# Binder design against a response regulator receiver domain

The target is a response regulator receiver domain-containing protein from Nocardioides aurantiacus.

Target sequence: MQTTAAMPTVEPSVGSRTVLIVDDVEESRDLLMWQLERDSQLHVIGQAADGQEAVARAAELQPDLVVLDLNMPRRDGLTTIPQLYNVAPRTRVVVLTSYNSQEALHAAADLGAVKCLLKGMRRADLLSALHRALGLAD

Starting minibinder sequence: MVEEALKFLKENRDNFNRHEFQVELIKFFKEFRKEGDIEGIIEVSKRIFEEGPEELSEAAKEVLEHFLN

Predicted structure:
């Protein structure tokens, strides 16, 4: 079996935070990876395509931040939030979603999402919002 | 394949936000690349630049830059 996840441990840059991306659409994950690329304060360490995978990856990787899409089938995004906090209690969950009903946004906040953002932000605005969600300088 | 992509993007342009547009464009570009059709990628991009609103042109440029590099 090849060692697919075994890169030598490299210490992240001072002040960098680790990120898990969760979205059921591969192209959405690709785009977000590209947008976070080259940011010195964020380092993506994993991706997940659904809530079950997200919980497993969060338990394994203990990310500083989970960027979570709510528009996964059968409201999988909302039910994932408490499960993420259960397995990775130090993480912060930011919702990044294409469509926001007020009910969904309130539910995500009630479940502990620290910020709810809309997909389609320009890269600079997205990075600024994520930095603020983590308490980092712009 | 070019005409199919352009028809789909045109029919949905008023219903897509920037993110949705970029995701669908990436899907088409992946199909063109899988078939080795770089000229198709360029043609779709040129048509968006020439015919679409500036916001979509900017969104398409972002995708094209990452996709071809």
């Amino acid at each position: 079996m090849q060692t697919t996840a075994a890169m030598p441990t490299v210490e992240p840059s001072v002040g960098s935070r680790t990120v898990l991306i969760v979205d059921d659409v591969e192209e959405s994950r690709d785009l977000l990876m590209w947008q976070l690329e080259r940011d010195s304060q964020l380092h993506v360490i994993g991706q997940a395509a659904d809530g079950q995978e997200a919980v497993a990856r969060a338990a394994e990787l203990q990310p500083d931040l989970v960027v979570l899409d709510l528009n996964m089938p059968r409201r999988d995004g909302l039910t994932t939030i408490p499960q993420l906090y259960n397995v990775a209690p130090r993480t912060r969950v930011v919702v990044l979603t294409s469509y926001n009903s007020q009910e969904a946004l309130h539910a995500a906040a009630d479940l502990g999402a620290v910020k709810c953002l809309l997909k389609g932000m320009r890269r600079a605005d997205l990075l600024s919002a994520l930095h603020r969600a983590l308490g980092l300088a712009d | 394949m070019v005409e199919e992509a352009l028809k789909f993007l045109k029919e949905n342009r008023d219903n897509f936000n920037r993110h949705e547009f970029q995701v669908e464009l990436i899907k088409f570009f992946k199909e063109f690349r899988k078939e080795g059709d770089i000229e198709g990628i360029i043609e779709v991009s040129k048509r968006i630049f020439e015919e679409g609103p500036e916001e979509l042109s900017e969104a398409a440029k972002e995708v094209l830059e990452h996709f071809l590099n």

All structures and outcomes here are a model's predictions and have not been verified by measurement.

## Helix 2 and the neighboring loop

Problem: Binder Arg18 rests against target Gly120, near the like-charged Arg122, and binder Lys30 forms salt bridges with target Glu26, Glu27 and Asp30. How does Arg18Gln/Lys30Ser change predicted affinity?

Solution: Predicted affinity falls, so the starting design stays. Gln18 only grazes target Gly120, and Ser30 has no lasting contact. Removing a positive charge from that acidic patch is a likely cost, though this trial cannot separate the substitutions.

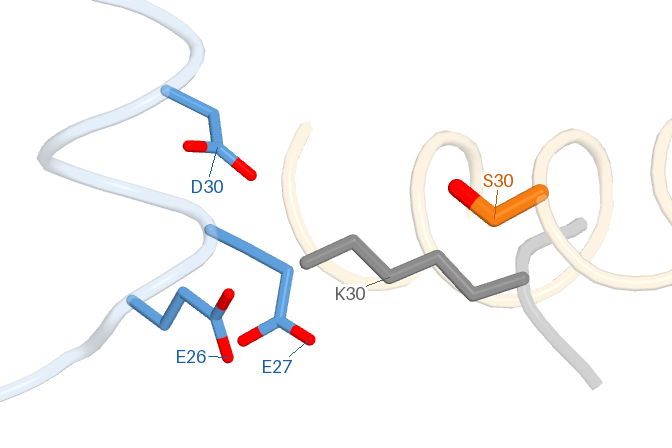
Lys30Ser beside target Glu26, Glu27 and Asp30, with the old side chain gray, the new one orange and target residues blue. Dashes in these pictures mark polar contacts in a single prediction; the description keeps to bonds found in a majority of the models.

Problem: Binder His19 hydrogen-bonds to target Ser28 and touches Lys119, while binder Lys27 lies against target Glu27. Is predicted binding preserved in His19Tyr/Lys27Tyr?

Solution: Yes, essentially, but the variant is not adopted. Tyr19 hydrogen-bonds to target Ser28 and Lys119 and reaches Ser98, and Tyr27 still meets target Glu27. Binder Lys30 loses its salt bridge to that glutamate, perhaps offsetting the gains.

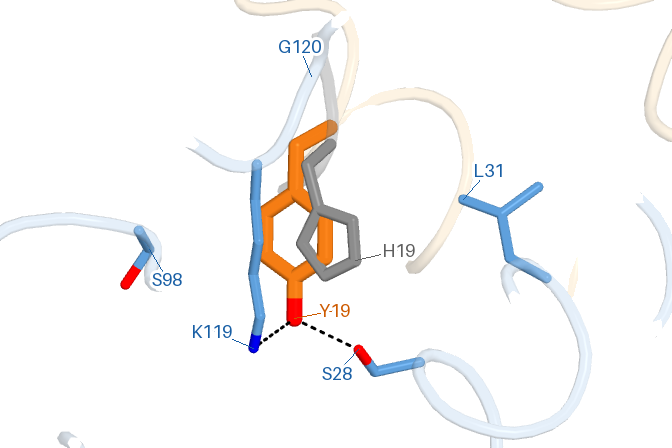
His19Tyr with target Ser28, Leu31, Ser98, Lys119 and Gly120.

Problem: Binder Asn17, in a loop, brushes target Lys119, and Val63, in binder helix 4, brushes target Trp34. Does Asn17Glu/Val63Leu give the target a stronger predicted partner than the best design so far?

Solution: No, a weaker one, and it is set aside. The model cannot place this variant reliably on the target, and the faint original contacts do not explain why.

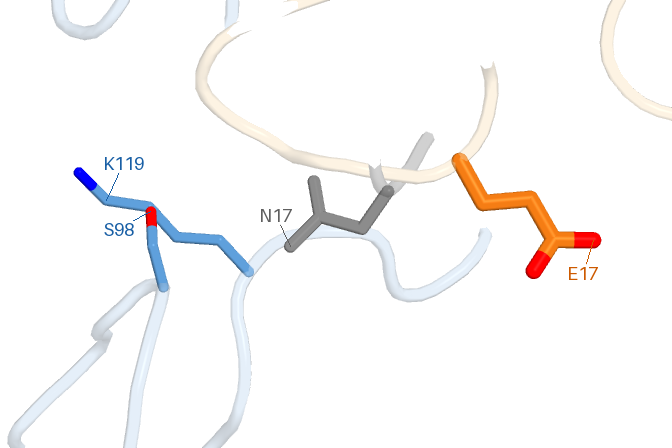
Asn17Glu, laid onto the earlier design's pose, with target Ser98 and Lys119.

## Helices 2 and 4 along the target helix

Problem: Glu54, in binder helix 4, has no lasting contact with the target. What does Glu54Lys do to predicted affinity?

Solution: Predicted affinity holds steady, and Glu54 stays. Lys54 finds no partner either, which probably explains why reversing the charge matters little.

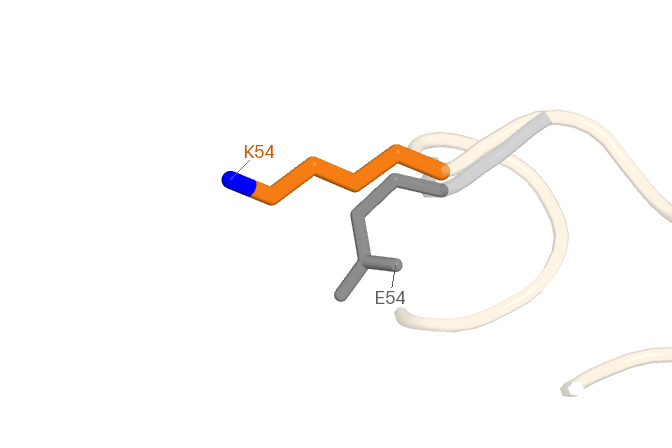
Glu54Lys, with no target residue near enough to draw.

Problem: Gln22, in binder helix 2, leans on target Leu31. Does predicted binding survive Gln22Ser?

Solution: Yes, it is essentially preserved, and the best design so far is unchanged. Ser22 still touches target Leu31, suggesting that this contact does not need glutamine's length.

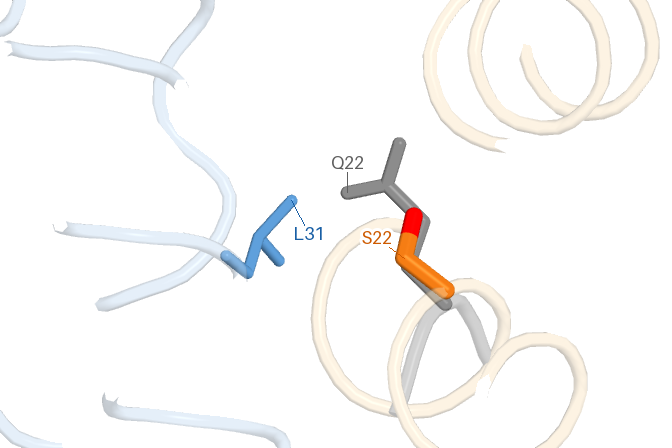
Gln22Ser with target Leu31.

Problem: Binder Ile26 sits against target Glu27 and Trp34, and binder Phe67 skims the same tryptophan. Is Ile26Val/Phe67Gln predicted to make a stronger partner?

Solution: No, a weaker one, which is dropped. Val26 keeps only target Glu27, and Gln67 makes no stable contact. Binder Val23 also loses target Glu27, although binder Arg18 gains a hydrogen bond to the backbone of target Met121. Less hydrophobic cover for the tryptophan ring may be the cause.

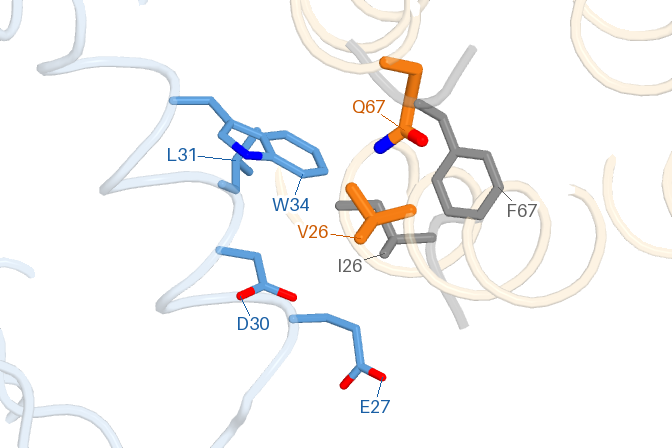
Ile26Val/Phe67Gln with target Glu27, Asp30, Leu31 and Trp34.

Problem: Binder Ile26 touches target Glu27 and Trp34, and Glu58, in binder helix 4, forms a salt bridge with target Arg122. How does predicted affinity respond to Ile26Met/Glu58Arg?

Solution: It falls, and neither substitution is kept. No dependable binding arrangement emerges. Arg58 would face another positive charge, and flexible methionine may fit less snugly than isoleucine, but both explanations are conjecture.

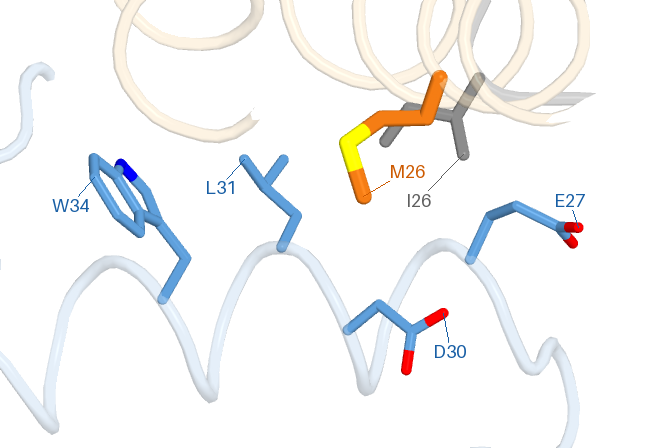
Ile26Met with target Glu27, Asp30, Leu31 and Trp34.

Problem: In binder helix 2, Glu20 grazes target Ser98, and Val23 lies against target Glu27 and Ser28. Is predicted binding preserved with Glu20Asp/Val23Ala?

Solution: No, it is reduced, so the starting design remains. Asp20 has no lasting contact, and Ala23 keeps only target Glu27. That glutamate loses its contact with binder Ile26 and its salt bridge with binder Lys30, suggesting that the shorter side chains unsettle the helix's fit.

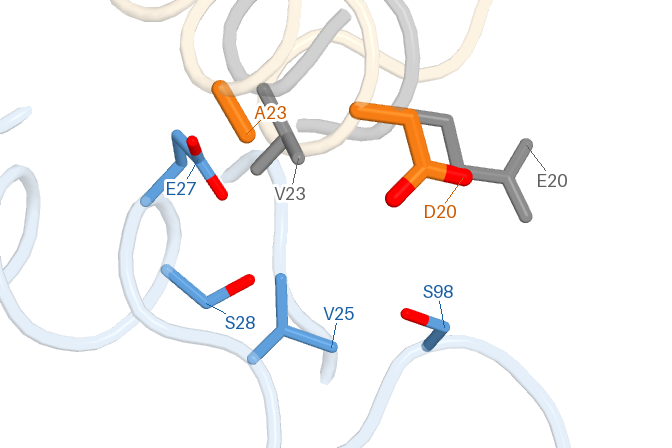
Glu20Asp/Val23Ala with target Val25, Glu27, Ser28 and Ser98.

## Contacts around the target's Lys119–Arg123 stretch

Problem: Binder Arg18 touches target Gly120, while binder His19 hydrogen-bonds to target Ser28 and meets Lys119. Would Arg18Ala/His19Asn give the target a stronger partner in the model?

Solution: No, a weaker one, and it is discarded. Ala18 loses hold of the target, and Asn19 retains only target Lys119. These smaller side chains probably leave this end of helix 2 less well anchored.

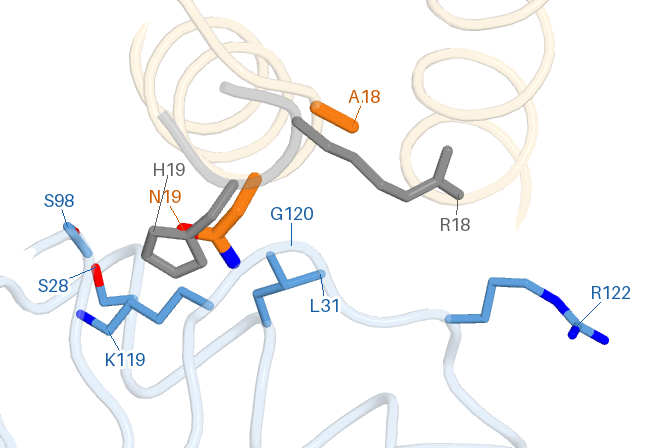
Arg18Ala/His19Asn with target Ser28, Leu31, Ser98, Lys119, Gly120 and Arg122.

Problem: Binder Glu20 grazes target Ser98, and His66, in binder helix 4, rests against target Trp34. What change in predicted affinity follows Glu20Leu/His66Tyr?

Solution: Predicted affinity rises, and this becomes the best design so far. Leu20 has no lasting contact, but Tyr66 spans target Trp34, Gln35 and Arg38 and hydrogen-bonds to Arg123. Binder Glu65 also gains a salt bridge with target Arg38. The larger ring and its hydroxyl plausibly help, though neither substitution is tested alone.

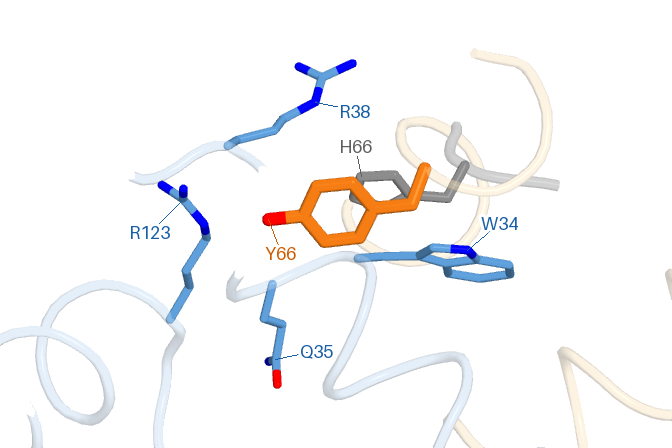
His66Tyr with target Trp34, Gln35, Arg38 and Arg123.

Problem: Binder Glu58 lies along target Arg122 and forms a salt bridge with it. Does Glu58Tyr preserve predicted binding?

Solution: No, it is reduced, and Glu58 stays. Tyr58 still touches target Arg122, as binder Arg18 now does, but the salt bridge is gone. Binder Tyr66 also loses target Gln35, Arg38 and Arg123. The charge pair may help hold helix 4 in position.

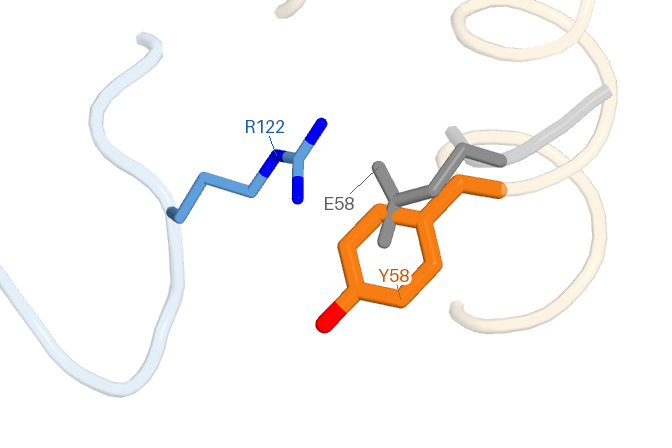
Glu58Tyr with target Arg122.

Problem: Binder Arg18 touches target Gly120, and binder Tyr66 meets target Trp34, Gln35, Arg38 and Arg123. Is Arg18Ser/Tyr66Met a stronger predicted partner than the best design so far?

Solution: No, an equivalent one, and it is not adopted. Ser18 hydrogen-bonds to the backbone of target Gly120, and Met66 settles against target Asp30, Leu31 and Trp34. Binder Glu62 and Glu65 reach that tryptophan as binder Ile26 leaves it. Binder Val23 loses target Ser28, and the Glu65 bridge to target Arg38 breaks. Gains and losses appear to balance.

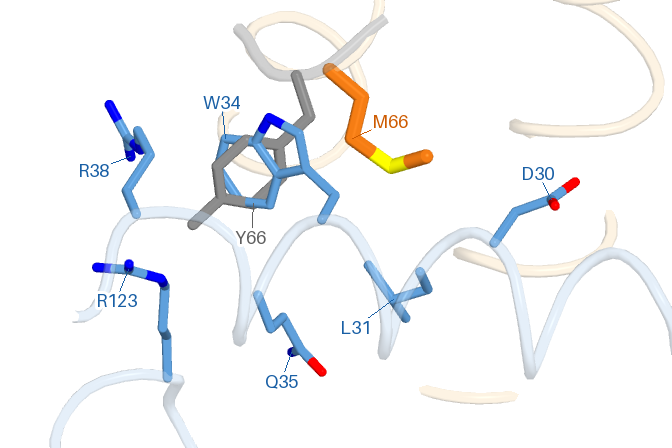
Tyr66Met with target Asp30, Leu31, Trp34, Gln35, Arg38 and Arg123.

## The hydrophobic patch and its charged borders

Problem: Binder Ile26 now touches target Glu27, Leu31 and Trp34, and binder Phe67 lies against that tryptophan. How does Ile26Leu/Phe67Tyr affect predicted affinity?

Solution: Predicted affinity falls sharply, and the pair is dropped. Leu26 and Tyr67 both lose target Trp34, although binder Asn69 reaches it. Binder Gln22 loses target Leu31, the Glu65 salt bridge breaks, and binder Tyr66 trades target Gln35 for Asp30. Such conservative changes apparently disturb a fit that depends on exact shape.

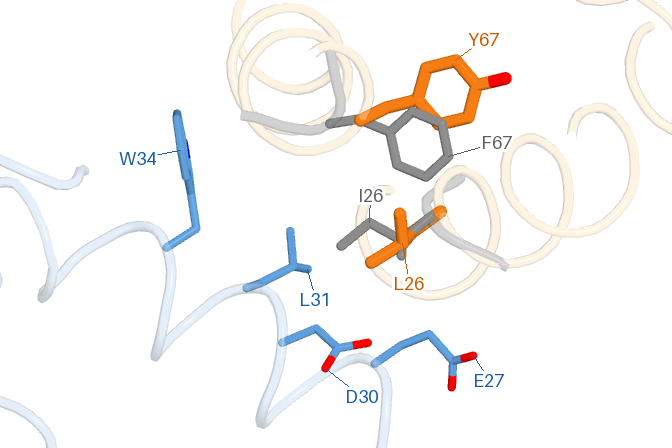
Ile26Leu/Phe67Tyr with target Glu27, Asp30, Leu31 and Trp34.

Problem: Binder Gln22 touches target Leu31, and binder Lys30 pairs with target Glu26, Glu27 and Asp30. Is predicted binding maintained in Gln22Asn/Lys30Tyr?

Solution: No, it is greatly reduced, and the variant is set aside. The model finds no trustworthy placement for it. Since position 22 tolerates serine, the likelier cause is a bulky, neutral ring replacing lysine at the acidic patch, though asparagine may contribute.

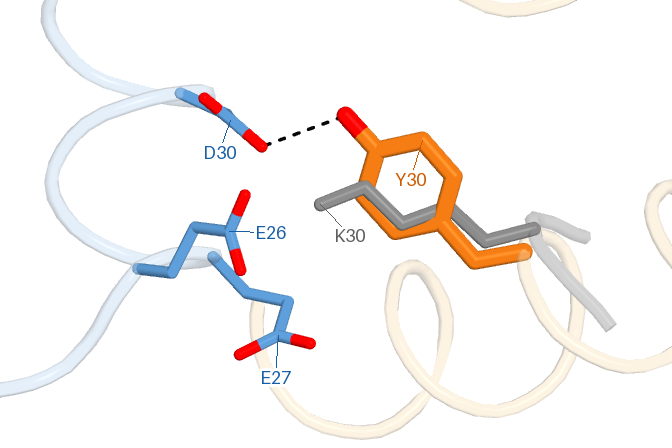
Lys30Tyr with target Glu26, Glu27 and Asp30.

Problem: Binder Arg18 touches target Gly120 close to Arg122, which forms a salt bridge with binder Glu58. Does Arg18Glu/Glu58Arg yield a stronger predicted partner?

Solution: No, a weaker one, so the original charges stay. Glu18 only skims target Gly120, Arg58 has no stable contact, and binder Glu65 and Tyr66 both lose target Arg38. No replacement bridge forms, suggesting that the acid's position matters.

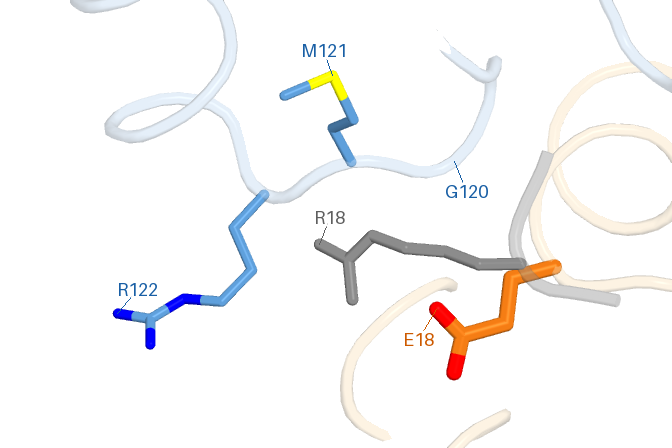
Arg18Glu with target Gly120, Met121 and Arg122.

Problem: Glu62, in binder helix 4, hydrogen-bonds to target Gln35. What happens to predicted affinity with Glu62Phe?

Solution: It rises, and Phe62 joins the best design so far. The ring contacts target Leu31, Trp34, Gln35 and Arg123, while binder Tyr66 gives up target Gln35 and Arg123. Covering this largely hydrophobic surface seems worth more than the lost hydrogen bonds.

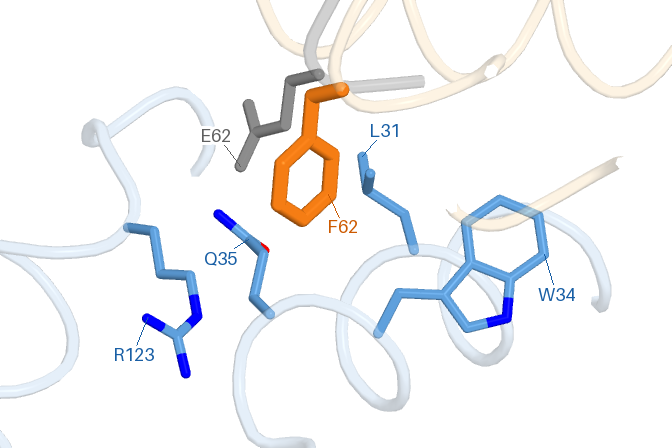
Glu62Phe with target Leu31, Trp34, Gln35 and Arg123.

## Helix 1 and the surface around target Trp34

Problem: Glu3, in binder helix 1, has no lasting target contact. Is predicted binding preserved in Glu3Lys?

Solution: Yes, essentially, and Glu3 stays. Lys3 also remains clear of the target, so its charge probably has little influence.

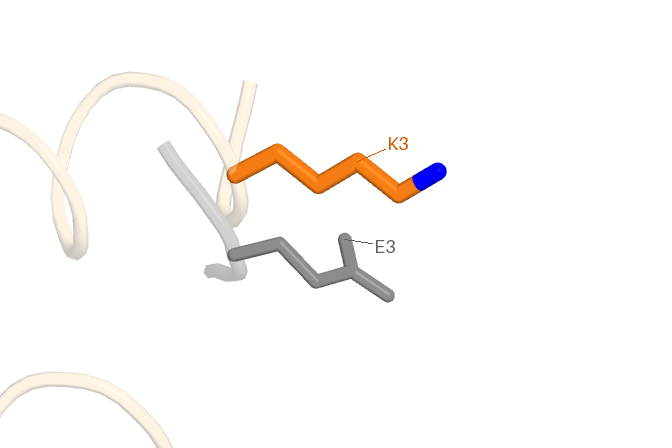
Glu3Lys, with no target residue close enough to show.

Problem: Binder Phe62 covers target Leu31, Trp34, Gln35 and Arg123, and binder Tyr66 now touches target Trp34 and Glu37. Is Phe62Ile/Tyr66Gln expected to give the target a stronger partner?

Solution: Yes, a stronger one in the model, and both substitutions are carried forward. Ile62 keeps target Leu31, Trp34 and Gln35, Gln66 keeps target Trp34, and binder Arg18 gains a hydrogen bond to the backbone of target Gly120. Smaller side chains may seat the binder better, but the contacts do not clearly explain the gain.

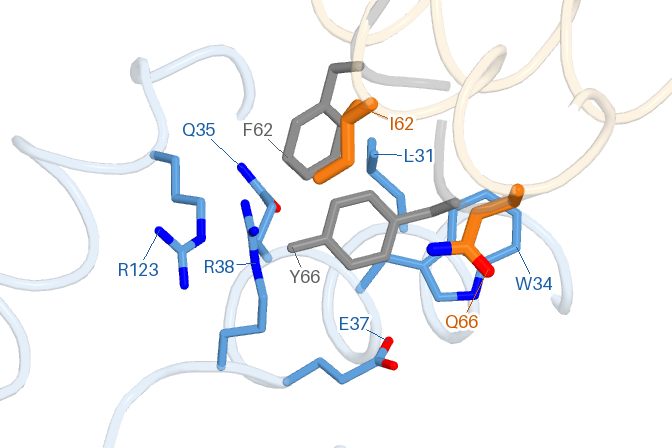
Phe62Ile/Tyr66Gln with target Leu31, Trp34, Gln35, Glu37, Arg38 and Arg123.

Problem: Binder Ile26 sits against target Glu27, Leu31 and Trp34. How does Ile26Val alone change predicted affinity?

Solution: Predicted affinity falls, so Ile26 stays. Val26 touches the same residues, binder Val23 gains target Leu31, and binder Lys30 lies less closely against target Glu27. These shifts explain little, though valine, one carbon smaller, may fill the space less completely.

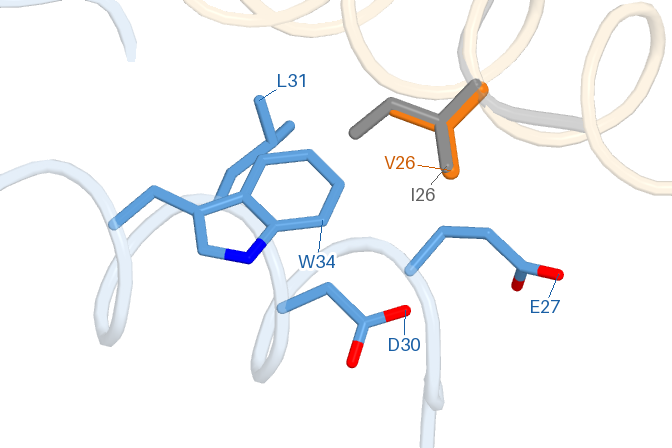
Ile26Val with target Glu27, Asp30, Leu31 and Trp34.

## What this target wants from a binder

The best design overall carries Glu20Leu/Glu62Ile/His66Gln relative to the start. It is predicted to bind far better, with a confidently modelled interface.

Final sequence: MVEEALKFLKENRDNFNRHLFQVELIKFFKEFRKEGDIEGIIEVSKRIFEEGPEELSEAAKIVLEQFLN

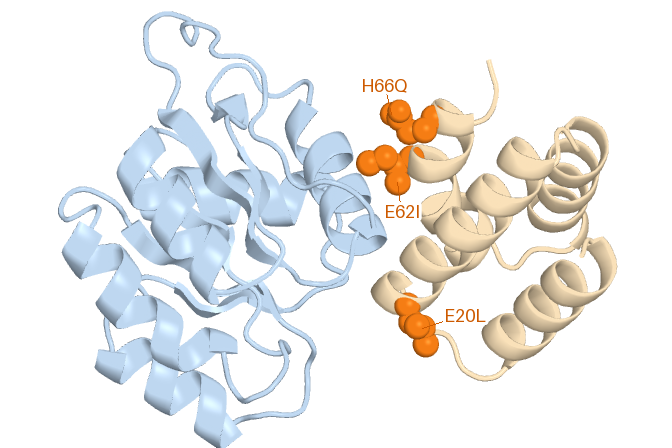
The whole final complex, with the target pale blue, the binder pale orange and side chains that differ from the start as orange spheres.

The predictions favor hydrophobic cover for target Leu31 and Trp34, supplied by isoleucine at binder position 26 and isoleucine or phenylalanine at 62. Binder position 66 also meets that tryptophan but seems less selective, with tyrosine, methionine and glutamine all appearing in well-performing variants.

Around this patch, they favor complementary charges: binder Lys30 facing target Glu26, Glu27 and Asp30, and binder Glu58 facing target Arg122. They also favor hydrogen bonds from binder position 19, as histidine or tyrosine, to target Ser28, and from position 18, as arginine or serine, to the backbone of target Gly120. Binder Gln22 tolerates serine, and charge reversals at positions 3 and 54 make little predicted difference.

The predictions argue against shrinking binder Ile26 or removing the charge of Glu58. With less certainty, because these changes come in pairs, they also discourage reshaping Ile26, shrinking Val23, and replacing Lys30 or Phe67.